The binder covered a surface of a Bradyrhizobium DUF4145 domain-containing protein made up of a largely hydrophobic sheet face, neighbouring helices rich in charged side chains, and the loops around them. All structures and outcomes described here were computed, and none was tested experimentally.

Target sequence: MAEVERKIKAPCSTCIRETTHTVLFETTQTDGDFNYAYVMISCGGCQTISMGVQTRYLSDGSLTNEYYPSPVSRQQPRWLQYMRLGLDDTEETIGDLIFEVYRAVDAKQYRLAAMGIRAALEQIMIFKTGDHGTFQKNLDAFQSAGLISVIQRDAMRATLDVGDAAMHRGYTPKEKDLRIALDVLDGVCAPIFGHGDEAKSMGKRVPPRK

The starting design, a 64-residue minibinder with three helices, served as the first baseline: SLKEEFEEVLAIAAEVVKDSEGAQQMAYVLKQKFKRAKTDKQKKEVIEELKEVIEKVEEHIRKQ

This is the structural model for those sequences.
């Protein structure tokens, strides 16, 4: 028996417009006064898979809808999904913060995004090399452990300074500064959280030395 | 255990969904749903949901 194909209208982040989507899978969750309906959907125009969430407040029946990725999103790096779908709870927590940074950038909330990038970098340093009391000492330990180069250290310091200014002095960075900060974050995270298993697989395929 | 079974399925899901942010987010939702599950029945249901996500994404890829 053929399945009945369910369709909904939703924004498509690839087509940059509302299109008809096919529902591939759905699930629900209730948490306190809220009901969440999650749908995994495929755009009929470009086949991009997205997820929609409808939140219903049970007291008055009011609804909100959100979509993932957001309709005008910057593409997220692959190492982020490894952090969020992996087994380490600390990596998941840090990954959740980075995920929120990308959503803040998409919403043009650059002050919040800069604060989030600083917080994520600090948590990564503490996770990998411990808390040494100040971010300068933590940065020293992080570099001494070989997790960043001298060039990356300078870029990280500048990025941390932007986040600190956003947090404590009301500074709102420009979009260009956020793109640079995200590139710095990517340069730090990709070697640490990406590709480890693939590098091991490549090594096993290398012919033995004579 | 059900936790070990879920973790095995999640590892497969992470590979299958690696190129799709929407599918990655659904897998994440099911990860959190598993953590919130209080009974073995609920945990088994989430494992089956994640397996279904894997199947639907794999089918979607084959149709491309």

G22L+H60L ranked far worse than the baseline. Binder G22, in helix 2, had only grazed target I49, S50, M51, Y68 and P69. Leucine pressed into this patch while neighbouring binder residues lost contacts, suggesting crowding. In helix 3, L60 gave up the histidine's hydrogen bond to the target Q47 backbone.

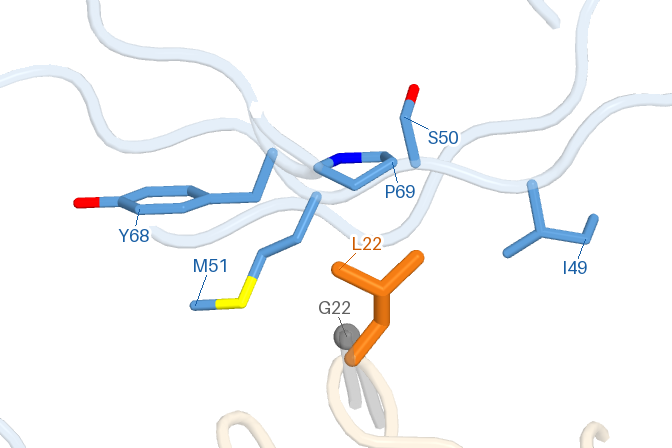
G22L beside target I49, Y68 and P69, with the old side chain gray, the new one orange and target residues blue. In every panel, a dashed line is a polar contact in that particular model; a bond that most other predictions lack is treated as absent in the text.

G22V+K33S also fell far behind in the prediction. Valine lay against target I49, S50 and M51, and the same neighbouring contacts disappeared, again implying little room. Serine, further along helix 2, lacked the lysine's hydrogen bonds to target T27 and the T28 backbone.

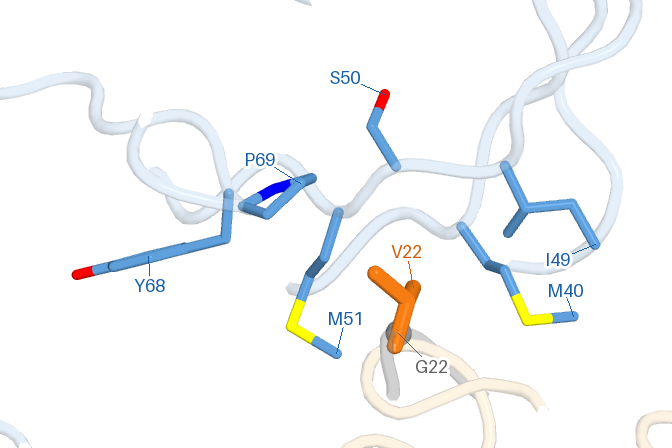
G22V with target I49, S50 and M51.

Q25E+A27D+Y28M+K33V was expected to reduce affinity greatly. This helix 2 mutant could not be placed reliably, so its contacts were unknown. Plausible costs included an acid facing hydrophobic target L85, where binder A27 had rested, and removal of the tyrosine hydrogen bond to target D96.

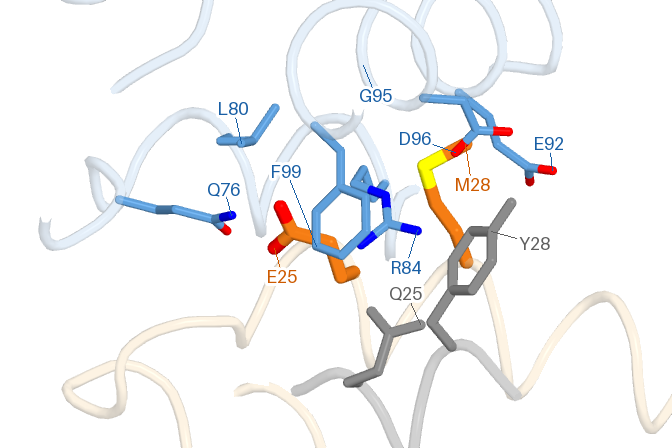
Q25E and Y28M, laid onto the baseline pose, near target R84, D96 and F99.

E7M+E21K+M26Q+A27P ranked far worse, again with an uncertain binding mode. Binder M26 had nestled among target F25, Y38, V39, M40 and M51, a poor setting for a polar amide, and proline may have distorted helix 2.

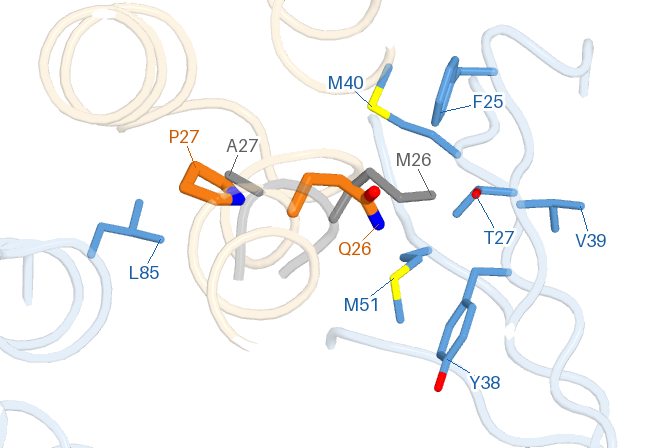
M26Q and A27P, laid onto the baseline pose, near target F25, M40 and L85.

Q25N+H60N came out level with the baseline. Binder N25 kept the glutamine's packing against target M51, Y68 and F99 and its hydrogen bond to R84. Binder N60 retained the bond to the target Q47 backbone and added one to S42. Both amides thus preserved the earlier polar roles.

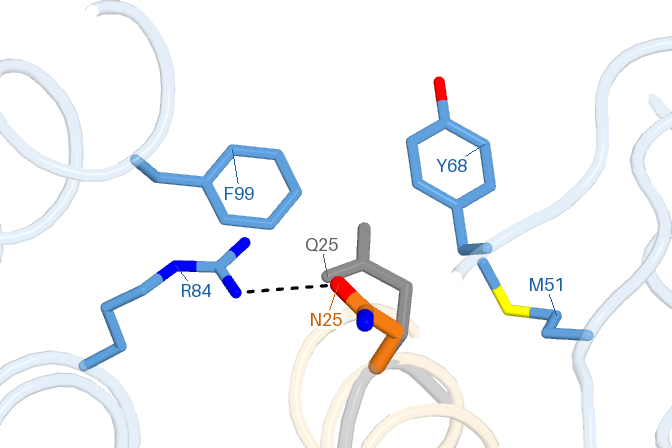
Q25N among target M51, Y68, R84 and F99.

M26R+K31P came out far behind, with no dependable model of the complex. Arginine would have brought charge into the methionine's hydrophobic site. Proline threatened helix 2 and removed a lysine that had hydrogen-bonded to the backbone of target R84 and G86 and formed a salt bridge with E92.

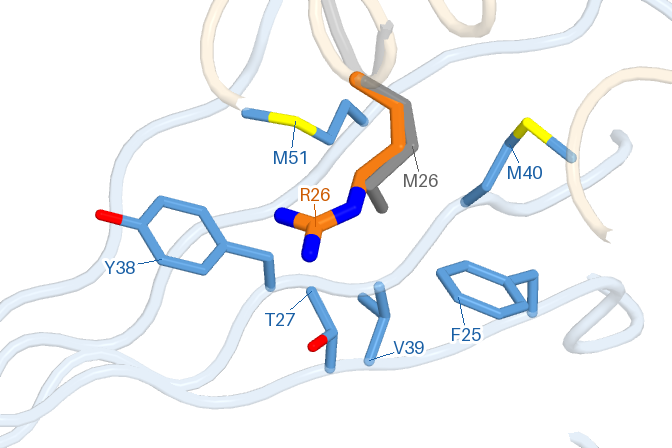
M26R, laid onto the baseline pose, near target F25, Y38, M40 and M51.

Q32Y+E52V left the ranking essentially unchanged. Binder position 32 traded a hydrogen bond to target E92 for one to D31, and V52 in helix 3 leaned on target F25 as the glutamate had. These exchanges appeared roughly equivalent.

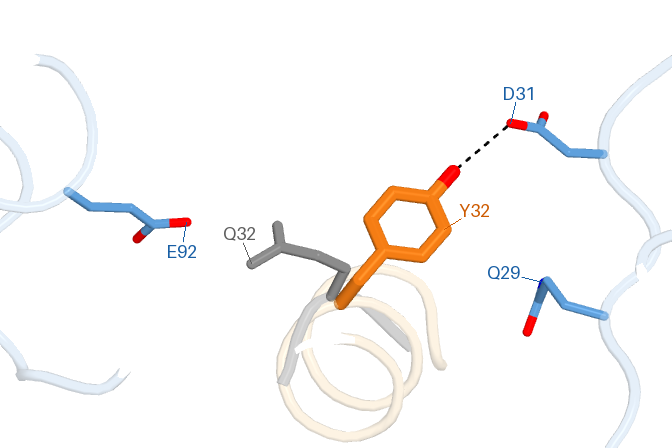
Q32Y near target Q29, D31 and E92.

E7L+V29I likewise ranked about the same. Binder L7, in helix 1, still touched target L87, and I29 met target Y38 and M51 just as valine had. The extra hydrophobic bulk found no new partners.

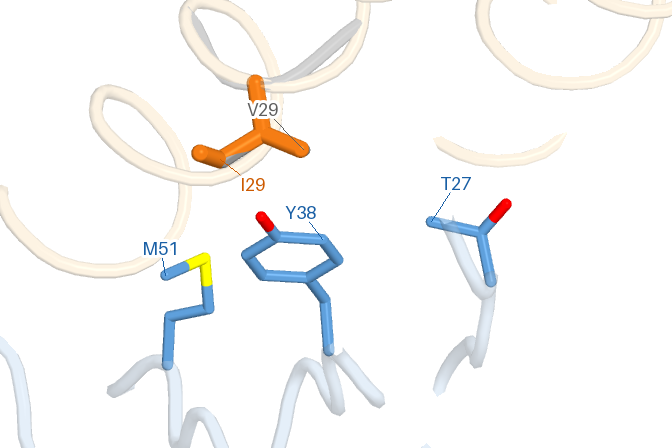
V29I against target Y38 and M51.

E21R+Q25E came out ahead in the prediction and became the baseline. Binder E25 kept its packing against target M51, Y68 and F99, while the hydrogen bond to R84 became a salt bridge. R21, at the start of helix 2, still lay along target P69 and Q76 but lost the bond to the Q76 backbone. Charge pairing with R84 was a plausible source of the gain, although neither substitution was tested alone.

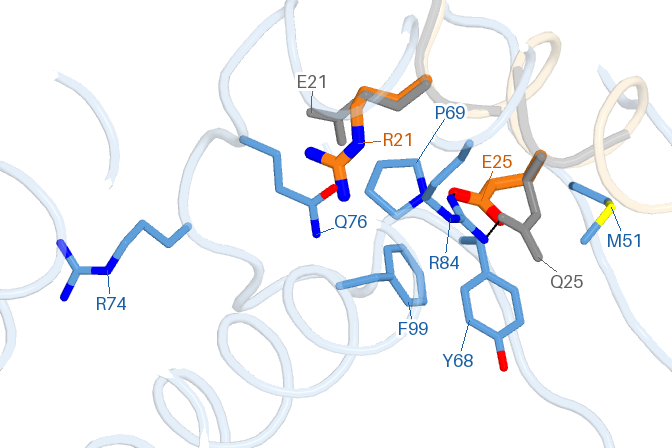
E21R and Q25E with target P69, Q76, R84 and F99.

A11P+D19N+R36K+H60N ranked better still, and all four substitutions were carried forward. Binder N60 again added a hydrogen bond to target S42 and contact with L24, while binder V57 reached target I49. N19, in the loop before helix 2, replaced a salt bridge to target R78 with a hydrogen bond. Binder K36 kept the arginine's salt bridge to target D31, and P11 had no persistent partner. Because H60N had earlier appeared in a neutral mutant, the gain could not be assigned to it.

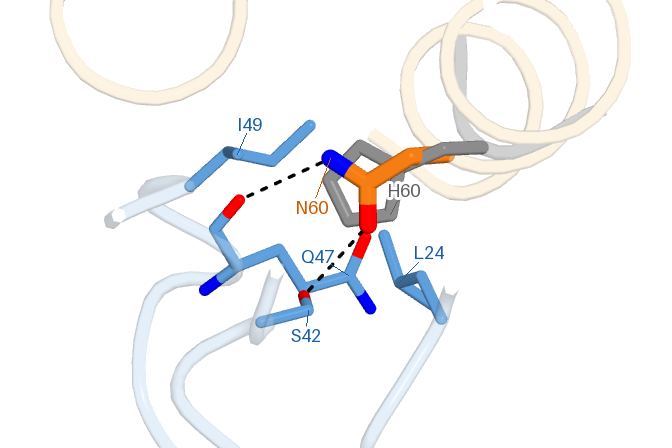
H60N with target L24, S42, Q47 and I49.

E7M+V17L+A27F+Q32M was expected to reduce affinity. In helix 1, M7 reached target G86 as well as L87, whereas L17 lost a faint contact with L85. Binder F27 stayed on target L85, and M32 forfeited the hydrogen bond to E92. Binder E25 switched from target R84 to R103, and binder Y28 lost its bond to target D96, suggesting that the bulkier side chains had shifted helix 2.

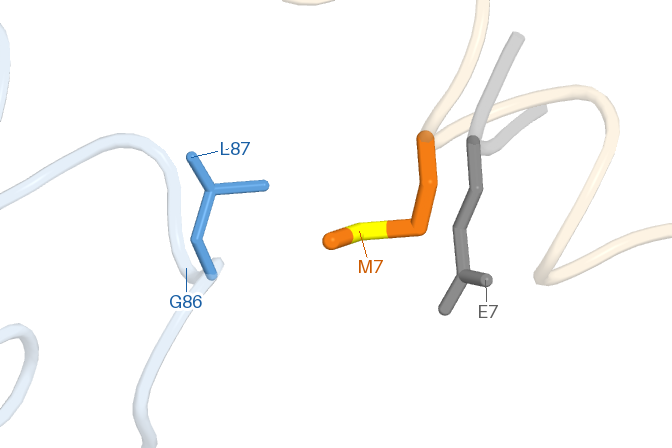
E7M beside target G86 and L87.

N19D+G22N+E25L+K35H ranked far worse. Binder D19 restored the salt bridge to target R78, and N22 hydrogen-bonded to the backbone of target I49 and Y68. However, L25 kept only target M51, losing R84, Y68 and F99, and H35 lost the salt bridges to target D89 and E92. Lost charge pairs and crowding at binder position 22 probably outweighed the new bonds.

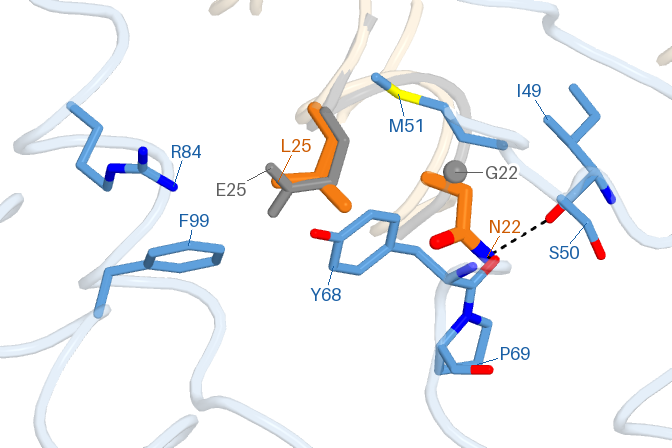
G22N and E25L near target I49, M51, Y68 and R84.

With Y28N+K36H, the design came out behind. Binder Y28 had stretched across target R84, E92 and D96 and hydrogen-bonded to D96, whereas the small asparagine only bonded to R84. Histidine, shorter than lysine and usually neutral, lost the salt bridge to target D31.

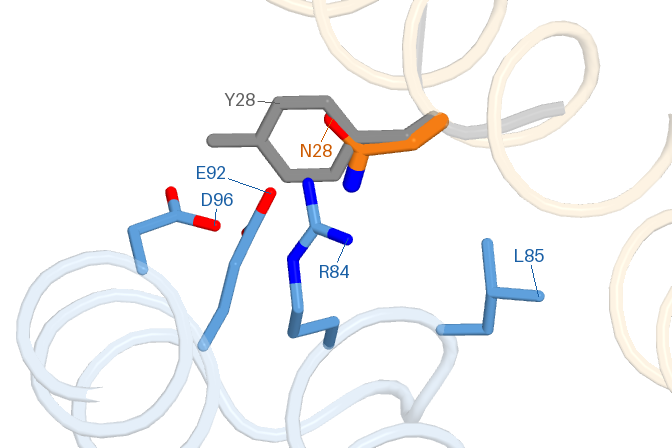
Y28N near target R84, E92 and D96.

E7K+Y28H+Q32M+K63E also ranked worse. Binder H28 hydrogen-bonded to target R84 and D96 but no longer packed against the acidic pair, and M32 touched target E92 without bonding to it. Binder K7 stayed on target L87 and E63 remained marginal near Q47, although N60 lost its bond to the Q47 backbone. The smaller ring and missing hydrogen bonds may have accounted for the decline.

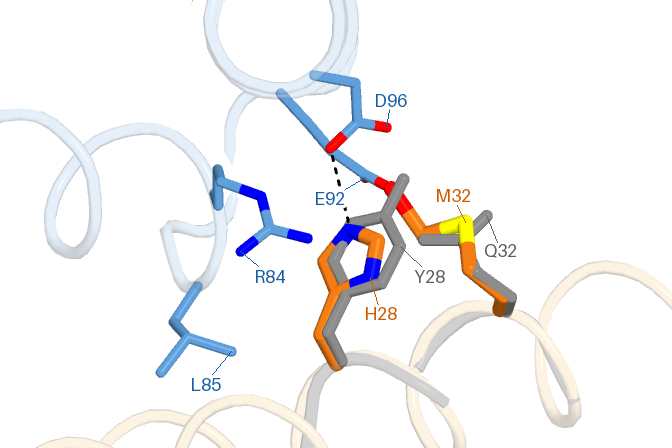
Y28H and Q32M near target R84, E92 and D96.

Affinity was expected to fall with K36H+V53F. Histidine again failed to pair with target D31. In helix 3, F53 met the same target residues as valine, F25 and M40, while binder E49 and K56 lost contact with the sheet, as though the ring had pushed the helix outward.

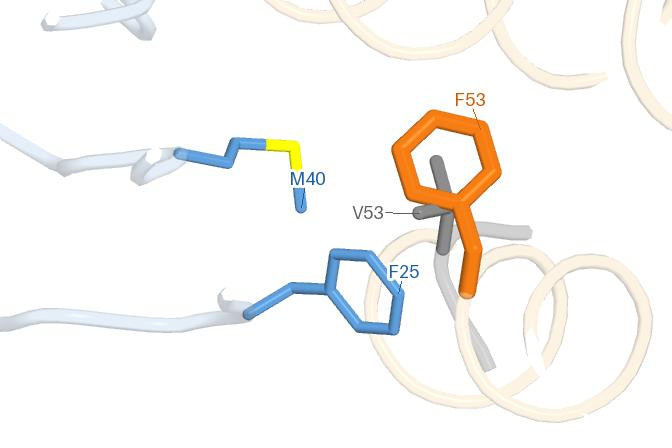
V53F against target F25 and M40.

R21E+E25Q, which restored both starting residues, came out far behind in the prediction. Binder E21 regained the bond to the target Q76 backbone, but Q25 left target F99 and held R84 through a hydrogen bond instead of a salt bridge. The reversal supported the value of R21 and E25 as a pair.

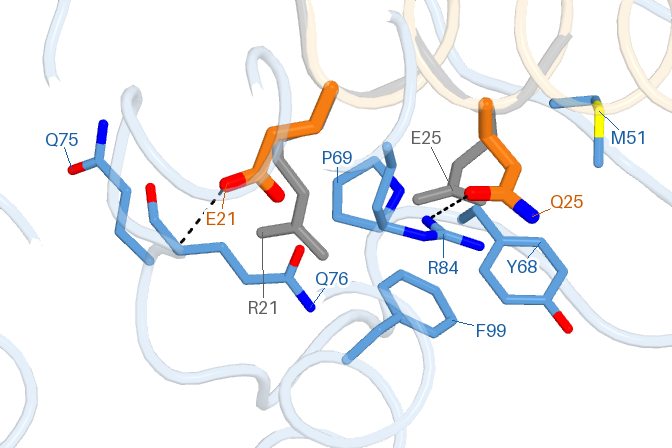
R21E and E25Q with target P69, Q76, R84 and F99.

V29H+K56L ranked far worse. Binder H29 kept target Y38 but lost M51, consistent with a polar ring fitting this hydrophobic site poorly. In helix 3, L56 contacted target F25 instead of L24, and the salt bridge between binder K36 and target D31 also disappeared.

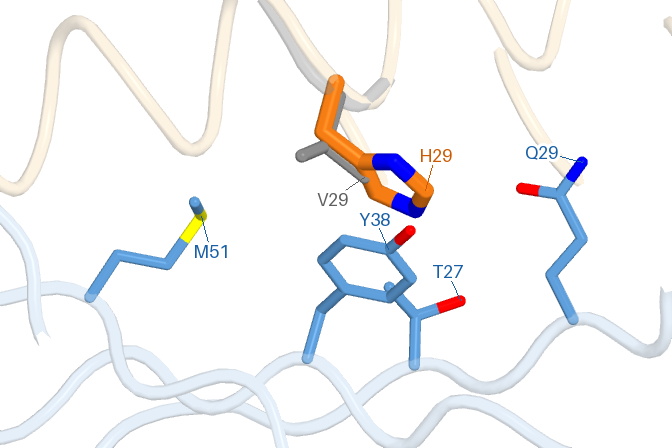
V29H near target Y38 and M51.

A large loss of affinity was expected for A14V+R21E+E25Q+I61K. Binder V14, in helix 1, added target Y82 to its L85 contact, and position 61 had no lasting target contact before or after. Binder E21 again bonded to the target Q76 backbone, and Q25 lacked the R84 salt bridge. This time F99 contact survived, making the altered charges the likelier shared cause.

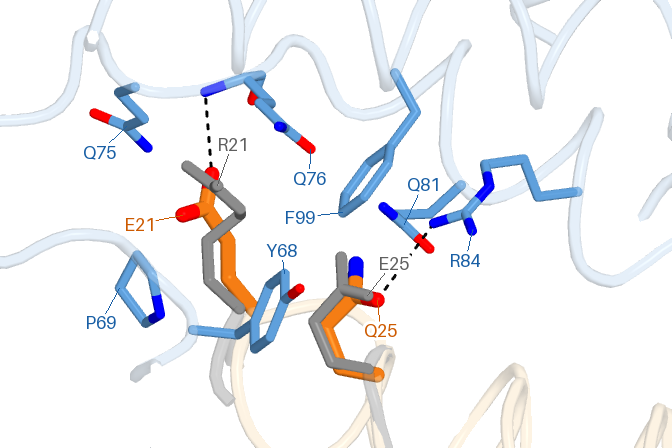
R21E and E25Q with target Q76, R84 and F99.

The best design carried A11P+D19N+E21R+Q25E+R36K+H60N and ranked far better than the start, with a confidently predicted interface: SLKEEFEEVLPIAAEVVKNSRGAQEMAYVLKQKFKKAKTDKQKKEVIEELKEVIEKVEENIRKQ

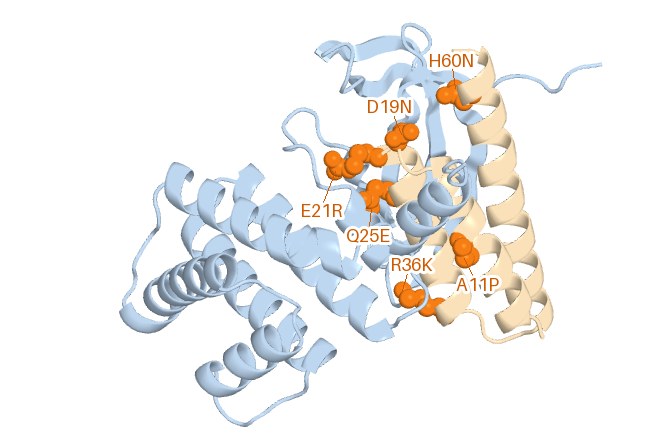
The final complex, with the target pale blue, the binder pale orange and side chains differing from the start as orange spheres.

Overall, the predictions favored a binder whose second helix carried most of the interface. Against the target sheet around F25, Y38, M40 and M51, they favored methionine at binder position 26, valine or isoleucine at 29 and valine at 53, with glycine at 22. Asparagine at binder position 60 suited target S42 and Q47. Toward the target helices, they favored glutamate at binder position 25 facing R84, together with arginine at 21, alanine at 27 and tyrosine at 28. Lysines at binder positions 31, 35 and 36 matched target E92, D89 and D31, while the lysine at 33 bonded to the strand edge.

Mutants ranked worse when they enlarged binder positions 22, 27 or 53, put polar groups at 26 or 29, shrank Y28, broke the lysine salt bridges or introduced proline into helix 2. Because every mutant combined substitutions, these individual preferences remained inferences.